Side-chain replacements in a nanobody directed at a protein adenylyltransferase

The surface of the protein adenylyltransferase covered by the nanobody combined a hydrophobic patch with a largely acidic border. Helical residues supplied part of the patch and several carboxylates, while neighbouring strands and loops offered further nonpolar side chains, aspartates and exposed backbone. All structures and binding outcomes described here were predicted, and none was tested by experiment.

The target sequence was: MTKDEVIEVLRNELPYLKFNYGVKKIAIFGSLARGTEREESDIDLLIEFEKPIGLKFIDFADYIEKLLDRKIDILTPEGVKAIRIKQVAEDIREGMVYV

The starting nanobody sequence was: EVQLVESGGGLVQPGGSLRLSCAASGFDFSRYNFGWFRQAPGQEREFVAAIMRKYGPTDYSDSAEGRFTISRDNAKNTVYLQMNSLKPEDTGVYFCARGSGYSGRGGPDVWGQGTQVTVSS

Predicted structure:
């Protein structure tokens, strides 16, 4: 699945994700956003939630992995702030592609 | 054998603190999400906290937010729940749970046996 295909799938799902999981914003980052992904690489997503979603937080990743047929790793804005190596955090912010 | 084993429960006074541990074995710990749940007698099991793999984003129930902290140590295959400012209503059996991952089932698929937390004068 290409970068554009991932974006299109997520964009089409965004209303459902907002309503059912409280998603505010989604961005892709990492190798997929840079166009350097390997075929079996995990997809890196930065996700901002409107509010805590509780038990659904565990199920959210499963839902997205089924939707994309790929493993994903989720980072949040709070997680970006917690990154100790500032260059890593800056690289994420500069390379993000919002859905 | 896939196992989750909780420890660190006990009797504590209101306002006190406890740290729960969940030791995992029999699977690749770093590839899974985990949660803590609790159950008081006669009540349904309720969500307390969750932590995702890799980047470690966390989520909390309303009752836990601001008082409890979930964390993980991939080198020790262990999930923790630091509980501060404990209240009598926090009393219950605390369970560690593994998220199902890409299995397609949703929700937790492996549970520990639980550890008792009692908050009372």
């Amino acid at each position: 699945m290409t970068k554009d295909e991932v974006i299109e799938v997520l964009r089409n799902e965004l209303p459902y994700l907002k309503f059912n999981y409280g998603v505010k914003k989604i961005a892709i980052f990492g190798s997929l956003a840079r166009g350097t992904e390997r075929e079996e690489s995990d997809i890196d997503l930065l996700i901002e939630f409107e509010k805590p979603i509780g038990l659904k937080f565990i199920d959210f990743a499963d839902y997205i992995e089924k939707l994309l047929d790929r493993k994903i790793d989720i980072l949040t804005p709070e997680g970006v702030k917690a990154i100790r190596i500032k260059q890593v955090a800056e690289d994420i912010r500069e390379g993000m592609v919002y859905v | 054998e896939v196992q989750l084993v909780e420890s660190g429960g006990g009797l504590v006074q209101p306002g006190g603190s406890l740290r729960l541990s969940c030791a995992a074995s029999g699977f690749d710990f770093s590839r899974y999400n985990f949660g803590w749940f609790r159950q008081a007698p006669g009540q349904e099991r309720e969500f307390v906290a969750a932590i995702m793999r890799k980047y470690g984003p966390t989520d909390y129930s309303d009752s836990a937010e601001g008082r409890f902290t979930i964390s993980r140590d991939n080198a020790k295959n262990t999930v923790y729940l630091q509980m501060n400012s404990l209240k009598p209503e926090d009393t219950g059996v605390y369970f560690c749970a593994r998220g199902s991952g890409y299995s397609g089932r949703g929700g937790p698929d492996v549970w520990g046996q639980g550890t008792q937390v009692t908050v009372s004068s």

Residues are numbered sequentially along each chain, without an antibody numbering scheme. At the outset, the binder's CDR2 lay against the target's strands and Phe57, its framework covered target Gly54 and Leu55, and its CDR3 reached target Asp62 and Glu65. Each variant was compared with the parent sequence, meaning the best design up to that point.

The replacement Asn33→Arg changed a CDR1 residue that only grazed target Ile58 and Ala61. The model expected binding to fall, and Asn33 was retained. No reliable pose emerged, so the cause was uncertain, although a long, charged side chain may have been hard to accommodate beside these nonpolar residues.

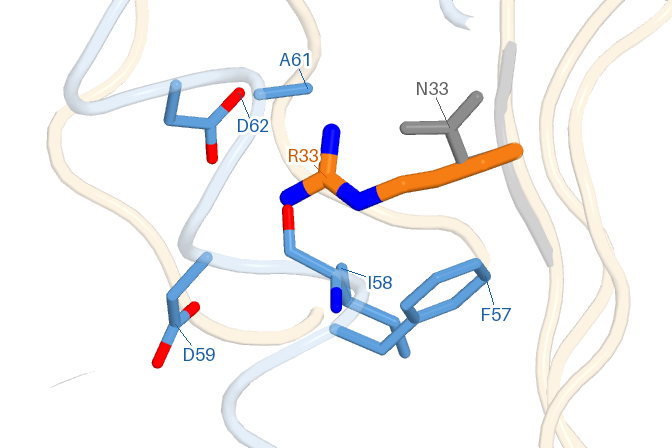
Asn33→Arg is overlaid on the parent's pose near target Ile58 and Ala61, with the old side chain gray, the new one orange and target residues blue. These views use one predicted model apiece and draw its polar contacts as dashes; the text goes by what most predictions agree on, which may be fewer bonds.

In CDR2, Pro57→Lys replaced a ring that rested against target Phe57 and Ile74. Binding was predicted to be far poorer. The variant could not be placed with confidence, but the change plausibly put a charge on a hydrophobic surface while relaxing the loop's backbone.

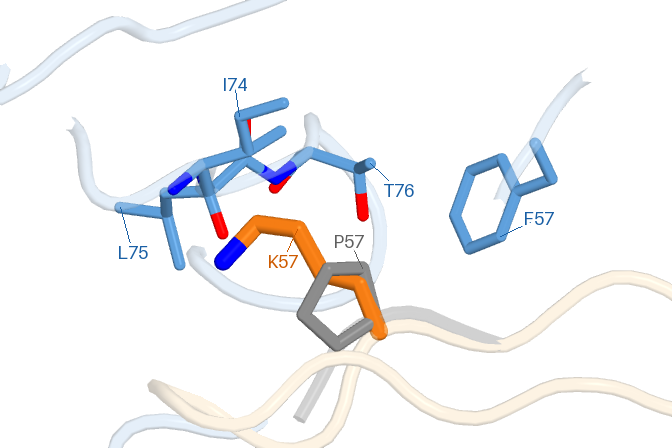
Pro57→Lys is overlaid on the parent's pose beside target Phe57 and Ile74.

Gly99→Ile added a branched side chain in CDR3, where glycine had scarcely reached target Ile58. Much tighter binding was predicted, and this variant became the parent sequence. Ile99 packed against target Ile58, and binder Asp59 gained contact with target Ile53. The isoleucine probably filled a gap and buried more of the hydrophobic helix face.

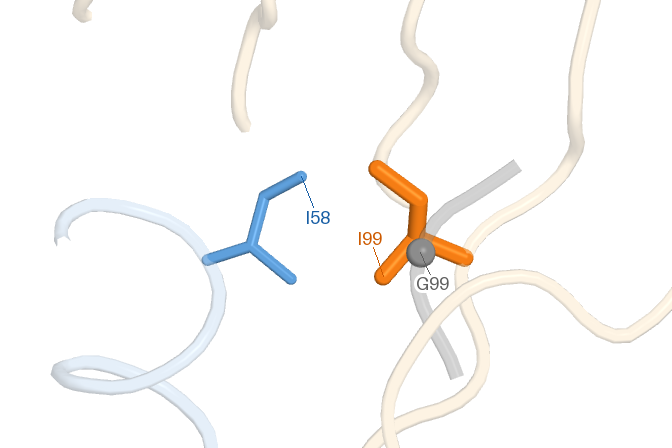
Gly99→Ile is shown with target Ile58.

Pro57→Phe offered an aromatic ring in place of the proline lying on target Phe57 and Ile74. The modelled interaction lost much of its strength relative to the parent sequence. No dependable structure was obtained, but hydrophobicity alone seemed insufficient here, perhaps because proline's compact shape or backbone constraint mattered.

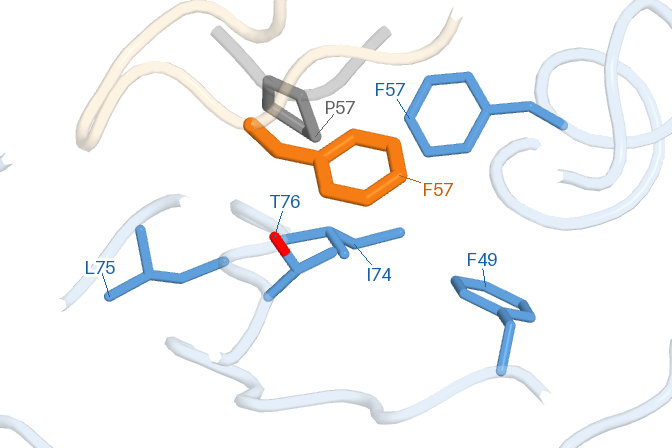
Pro57→Phe is shown among target Phe49, Phe57 and Ile74.

Thr58→Ser removed a methyl group from a CDR2 residue in marginal contact with target Phe57. Binding was expected to hold, and the parent sequence was kept. Serine made the same glancing contact, and binder Asp59 picked up packing against target Gly54. The methyl group apparently contributed little.

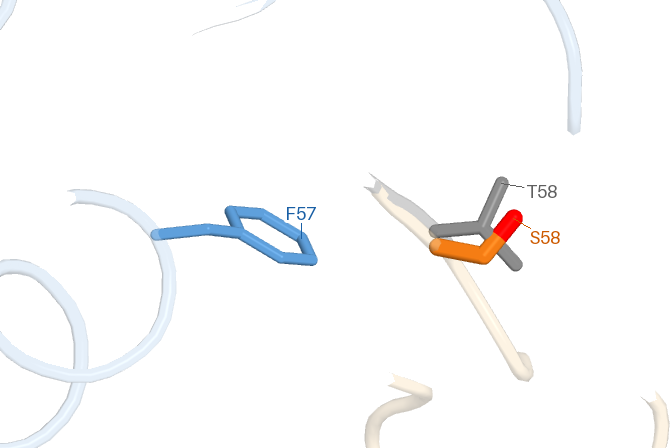
Thr58→Ser is shown beside target Phe57.

Met52→Tyr altered a CDR2 side chain that lay against target Phe57 and Ala61. The calculation indicated that binding was likely to be much poorer. It gave no trustworthy pose, though a rigid phenol ring may not have fitted a space to which flexible methionine could adapt.

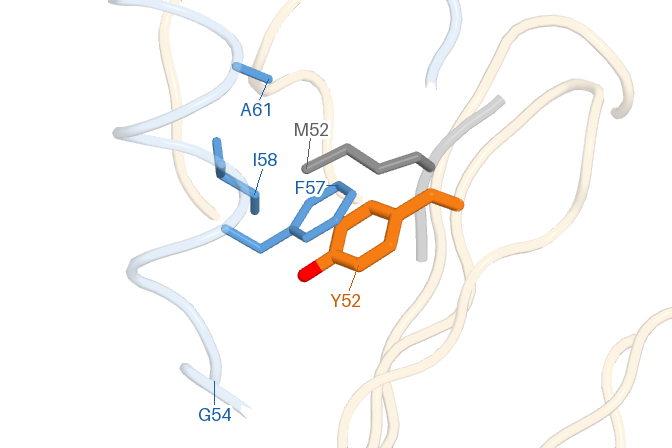
Met52→Tyr is shown with target Gly54, Phe57, Ile58 and Ala61.

Gly101→Leu placed a side chain at a CDR3 position that, in the parent sequence, only brushed target Asp62 and Glu65. The prediction was for tighter binding, and Leu101 was carried forward alongside Ile99. The leucine packed against target Ala61, Asp62 and Glu65, while binder Tyr102 gained contact with target Lys66 and binder Met52 lost its contact with Ala61. Leucine probably helped by covering the alanine and the aliphatic parts of the acidic side chains, since even charged residues offer some nonpolar surface.

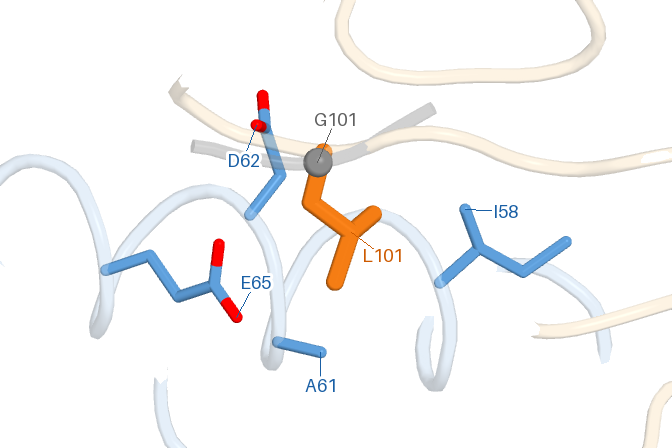
Gly101→Leu is shown with target Ile58, Ala61, Asp62 and Glu65.

Leu101→Lys then exchanged that leucine, seated on target Ala61, Asp62 and Glu65, for a positively charged residue. The computed interaction weakened greatly. Despite the nearby carboxylates, no convincing pose was found, which suggested that nonpolar packing was worth more at this position than a complementary charge.

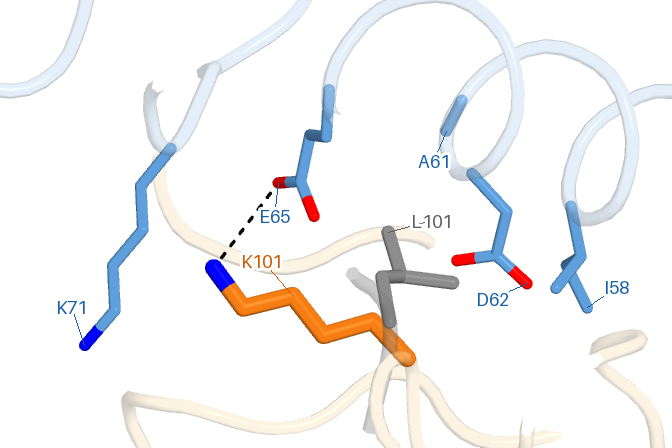
Leu101→Lys is shown near target Ala61, Asp62, Glu65 and Lys71.

Tyr102→Asp replaced a CDR3 residue whose side chain lay along target Glu65, Lys66 and Asp69 and hydrogen-bonded to Asp69, and whose backbone bonded to target Asp62 and Glu65. The model expected binding to fall sharply. Asp102 kept only the backbone bond to Asp62. The backbones of binder Ser103, Gly104 and Arg105 also bonded to that aspartate, while binder Phe47 lost contact with target Ile58. The new bonds apparently could not offset the lost packing and an added negative charge near an acidic surface.

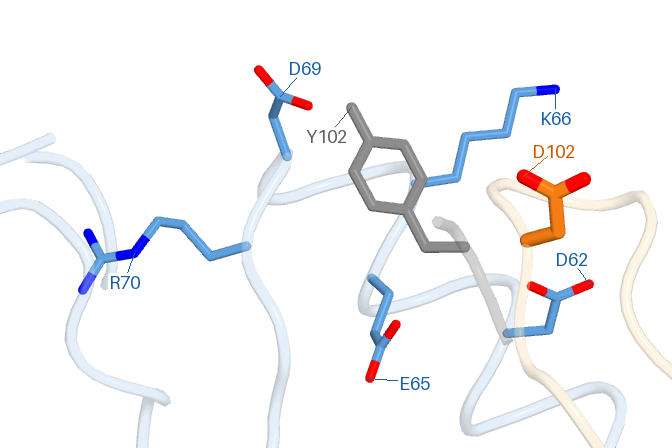
Tyr102→Asp is shown with target Asp62, Glu65, Lys66 and Asp69.

Arg53→Ala truncated a CDR2 arginine that formed salt bridges with target Asp42, Glu65 and Asp73, leaned on Lys71 and hydrogen-bonded to the backbone of Ile72. Predicted binding was poorer. Alanine made no persistent contact with the target, so the loss most likely reflected the removal of this polar network.

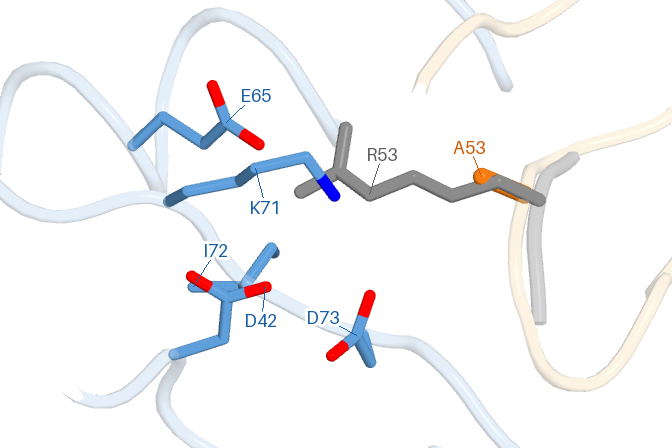
Arg53→Ala is shown with target Asp42, Glu65, Lys71, Ile72 and Asp73.

Pro57→Leu substituted a branched aliphatic residue for the proline contacting target Phe57 and Ile74. Much looser binding was predicted. No pose could be assigned reliably, but the loss with a second nonpolar residue strengthened the inference that proline's geometry was important.

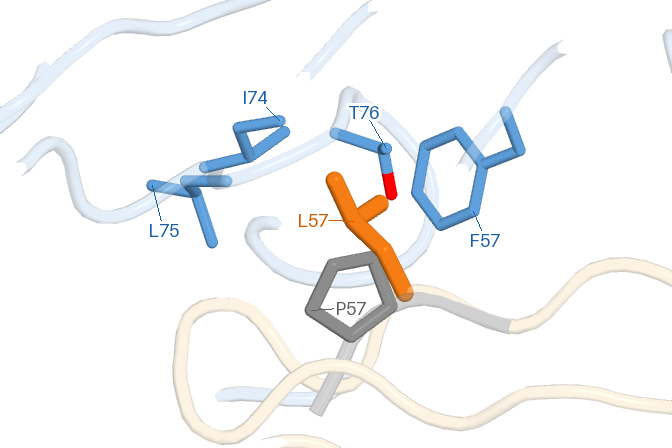
Pro57→Leu is overlaid on the parent's pose near target Phe57, Ile74, Leu75 and Thr76.

Arg53→Tyr put a neutral aromatic residue in place of the arginine bridging target Asp42, Glu65 and Asp73. The modelled interaction was far weaker than that of the parent sequence, and its geometry remained uncertain. Tyrosine can donate a hydrogen bond, but presumably could not stand in for a cation among three carboxylates.

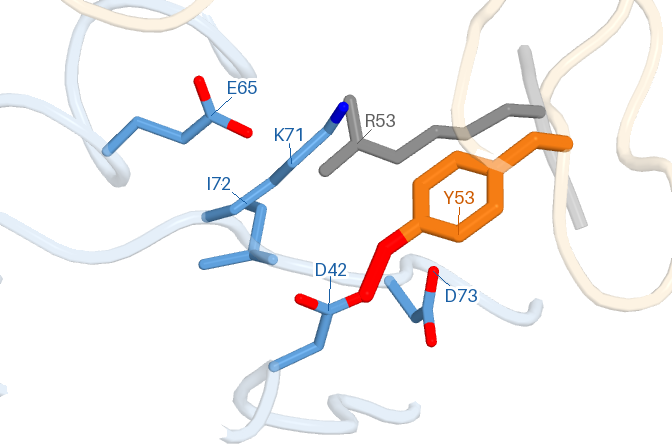
Arg53→Tyr is shown among target Asp42, Glu65 and Asp73.

Pro57→Gly removed altogether the side chain that met target Phe57 and Ile74. Binding was expected to drop steeply. Gly57 formed a backbone-to-backbone hydrogen bond with target Ile74, as did binder Tyr60 with target Gly54, and binder Ala50 and Met52 gained contact with target Phe57 and Ala61, respectively. However, binder Lys54 lost its salt bridge to target Asp73, and binder Tyr55 its packing against Ile74. These shifts suggested that proline both supplied contact and held CDR2 in a shape that positioned its neighbours.

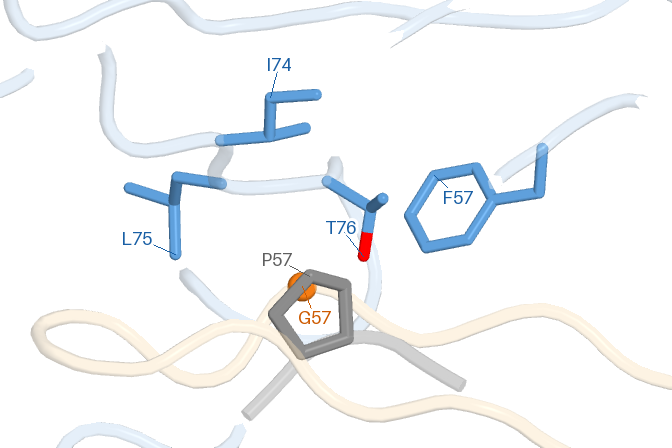
Pro57→Gly is shown with target Phe57, Ile74, Leu75 and Thr76.

Tyr55→Trp enlarged a CDR2 ring that touched target Phe29, Asp44, Asp73, Ile74 and Leu75 and hydrogen-bonded to Asp44. Binding was predicted to be comparable, and tyrosine was retained. Tryptophan preserved the hydrogen bond and most of the contacts, trading packing against Asp44 for packing against target Ile92. The site seemed to accept either aromatic hydrogen-bond donor.

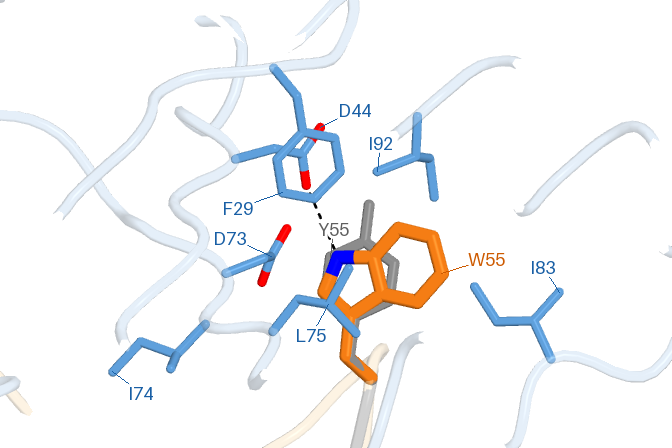
Tyr55→Trp is shown with target Phe29, Asp44, Asp73, Ile74, Leu75 and Ile92.

Ile99→Gln introduced an amide where the binder's isoleucine packed against target Ile58. The prediction was for much looser binding. Although no reliable structure was available, the result agreed with the view that this position worked through hydrophobic burial and that merely having a side chain was not enough.

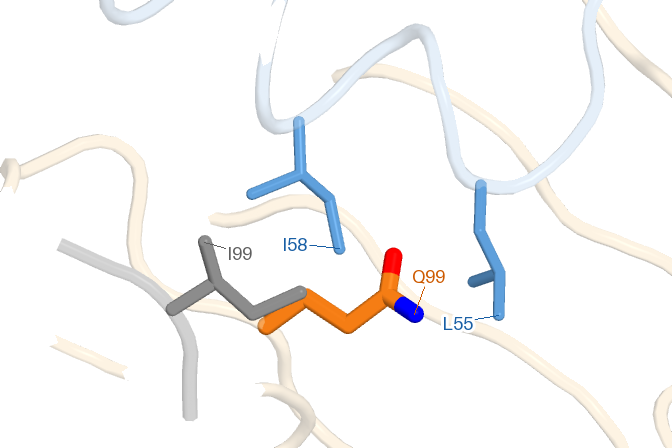
Ile99→Gln is shown beside target Leu55 and Ile58.

Arg53→Leu exchanged the arginine paired with target Asp42, Glu65 and Asp73 for a hydrophobic residue. The computed interaction lost a great deal of strength, and the binder could not be confidently positioned. Leucine, like tyrosine, cost more than alanine, possibly because uncharged bulk both removed the salt bridges and crowded the carboxylates or shielded them from water.

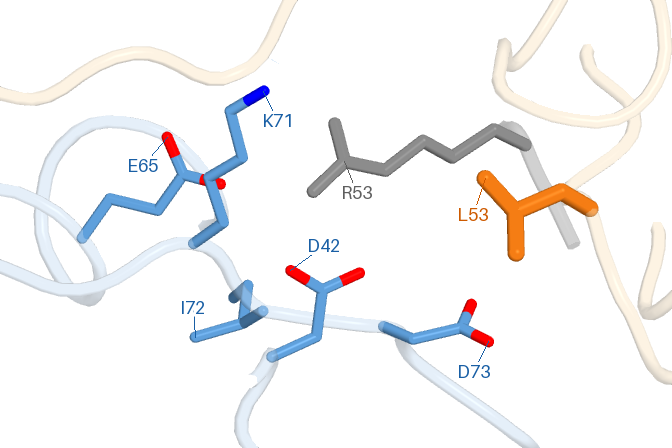
Arg53→Leu is shown near target Asp42, Glu65, Lys71 and Asp73.

Ser103→Leu changed a CDR3 residue that only skirted target Lys71. The model expected binding to hold, and serine stayed in the parent sequence. Leucine likewise made little contact with Lys71, although binder Glu65 gained a contact with target Pro52 elsewhere. Position 103 was probably too peripheral for added bulk to bury useful surface.

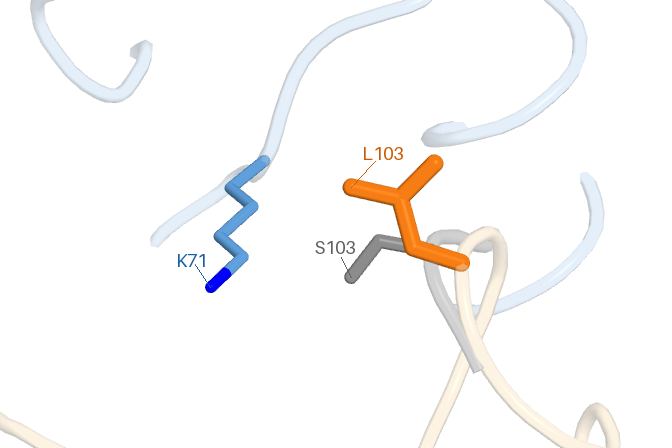
Ser103→Leu is shown with target Lys71.

Pro57→Asn set a small polar side chain where proline rested on target Phe57 and Ile74. Predicted binding was far poorer. With no dependable pose, contacts could not explain the result, but asparagine presumably supplied neither the nonpolar surface nor the backbone restraint of proline.

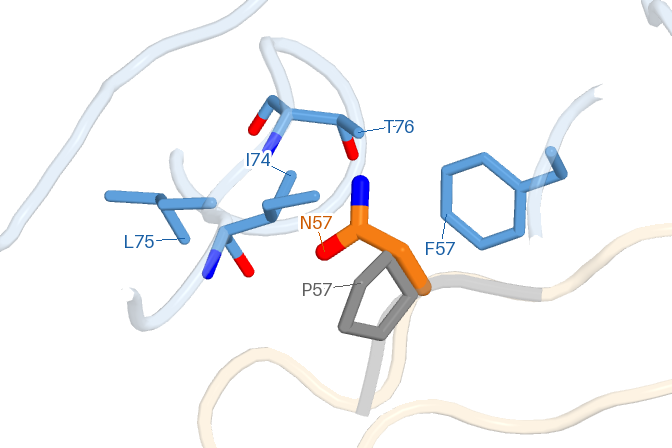
Pro57→Asn is overlaid on the parent's pose next to target Phe57 and Ile74.

The best design overall carried Gly99→Ile and Gly101→Leu. Its interface was modelled with confidence, and it was predicted to bind far better than the starting nanobody.

Its sequence was: EVQLVESGGGLVQPGGSLRLSCAASGFDFSRYNFGWFRQAPGQEREFVAAIMRKYGPTDYSDSAEGRFTISRDNAKNTVYLQMNSLKPEDTGVYFCARISLYSGRGGPDVWGQGTQVTVSS

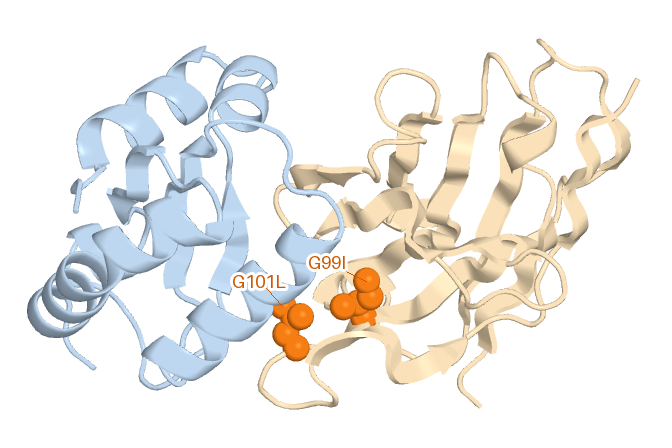
The whole final complex is shown with the target pale blue, the binder pale orange, and the side chains of binder Ile99 and Leu101 as orange spheres.

Taken together, the predictions favoured a binder that preserved CDR2 and added nonpolar packing through CDR3. In CDR2, they favoured a positively charged Arg53 among target Asp42, Glu65 and Asp73, Pro57 against target Phe57 and Ile74, flexible methionine over tyrosine at position 52, and an aromatic donor to target Asp44 at position 55, either tyrosine or tryptophan. In CDR3, they favoured aliphatic side chains at position 99, against target Ile58, and position 101, across target Ala61, Asp62 and Glu65, with Tyr102 extending to target Lys66 and Asp69. Binder Phe47, Ala50, Lys54 and Asp59 also contributed contacts but were never varied, while the replacements at binder positions 58 and 103 made little difference. The changes to avoid, according to the model, were replacing Pro57, removing the charge of Arg53, placing arginine at position 33, putting polar or charged residues at positions 99 and 101, and exchanging Tyr102 for a carboxylate beside the target's acidic border.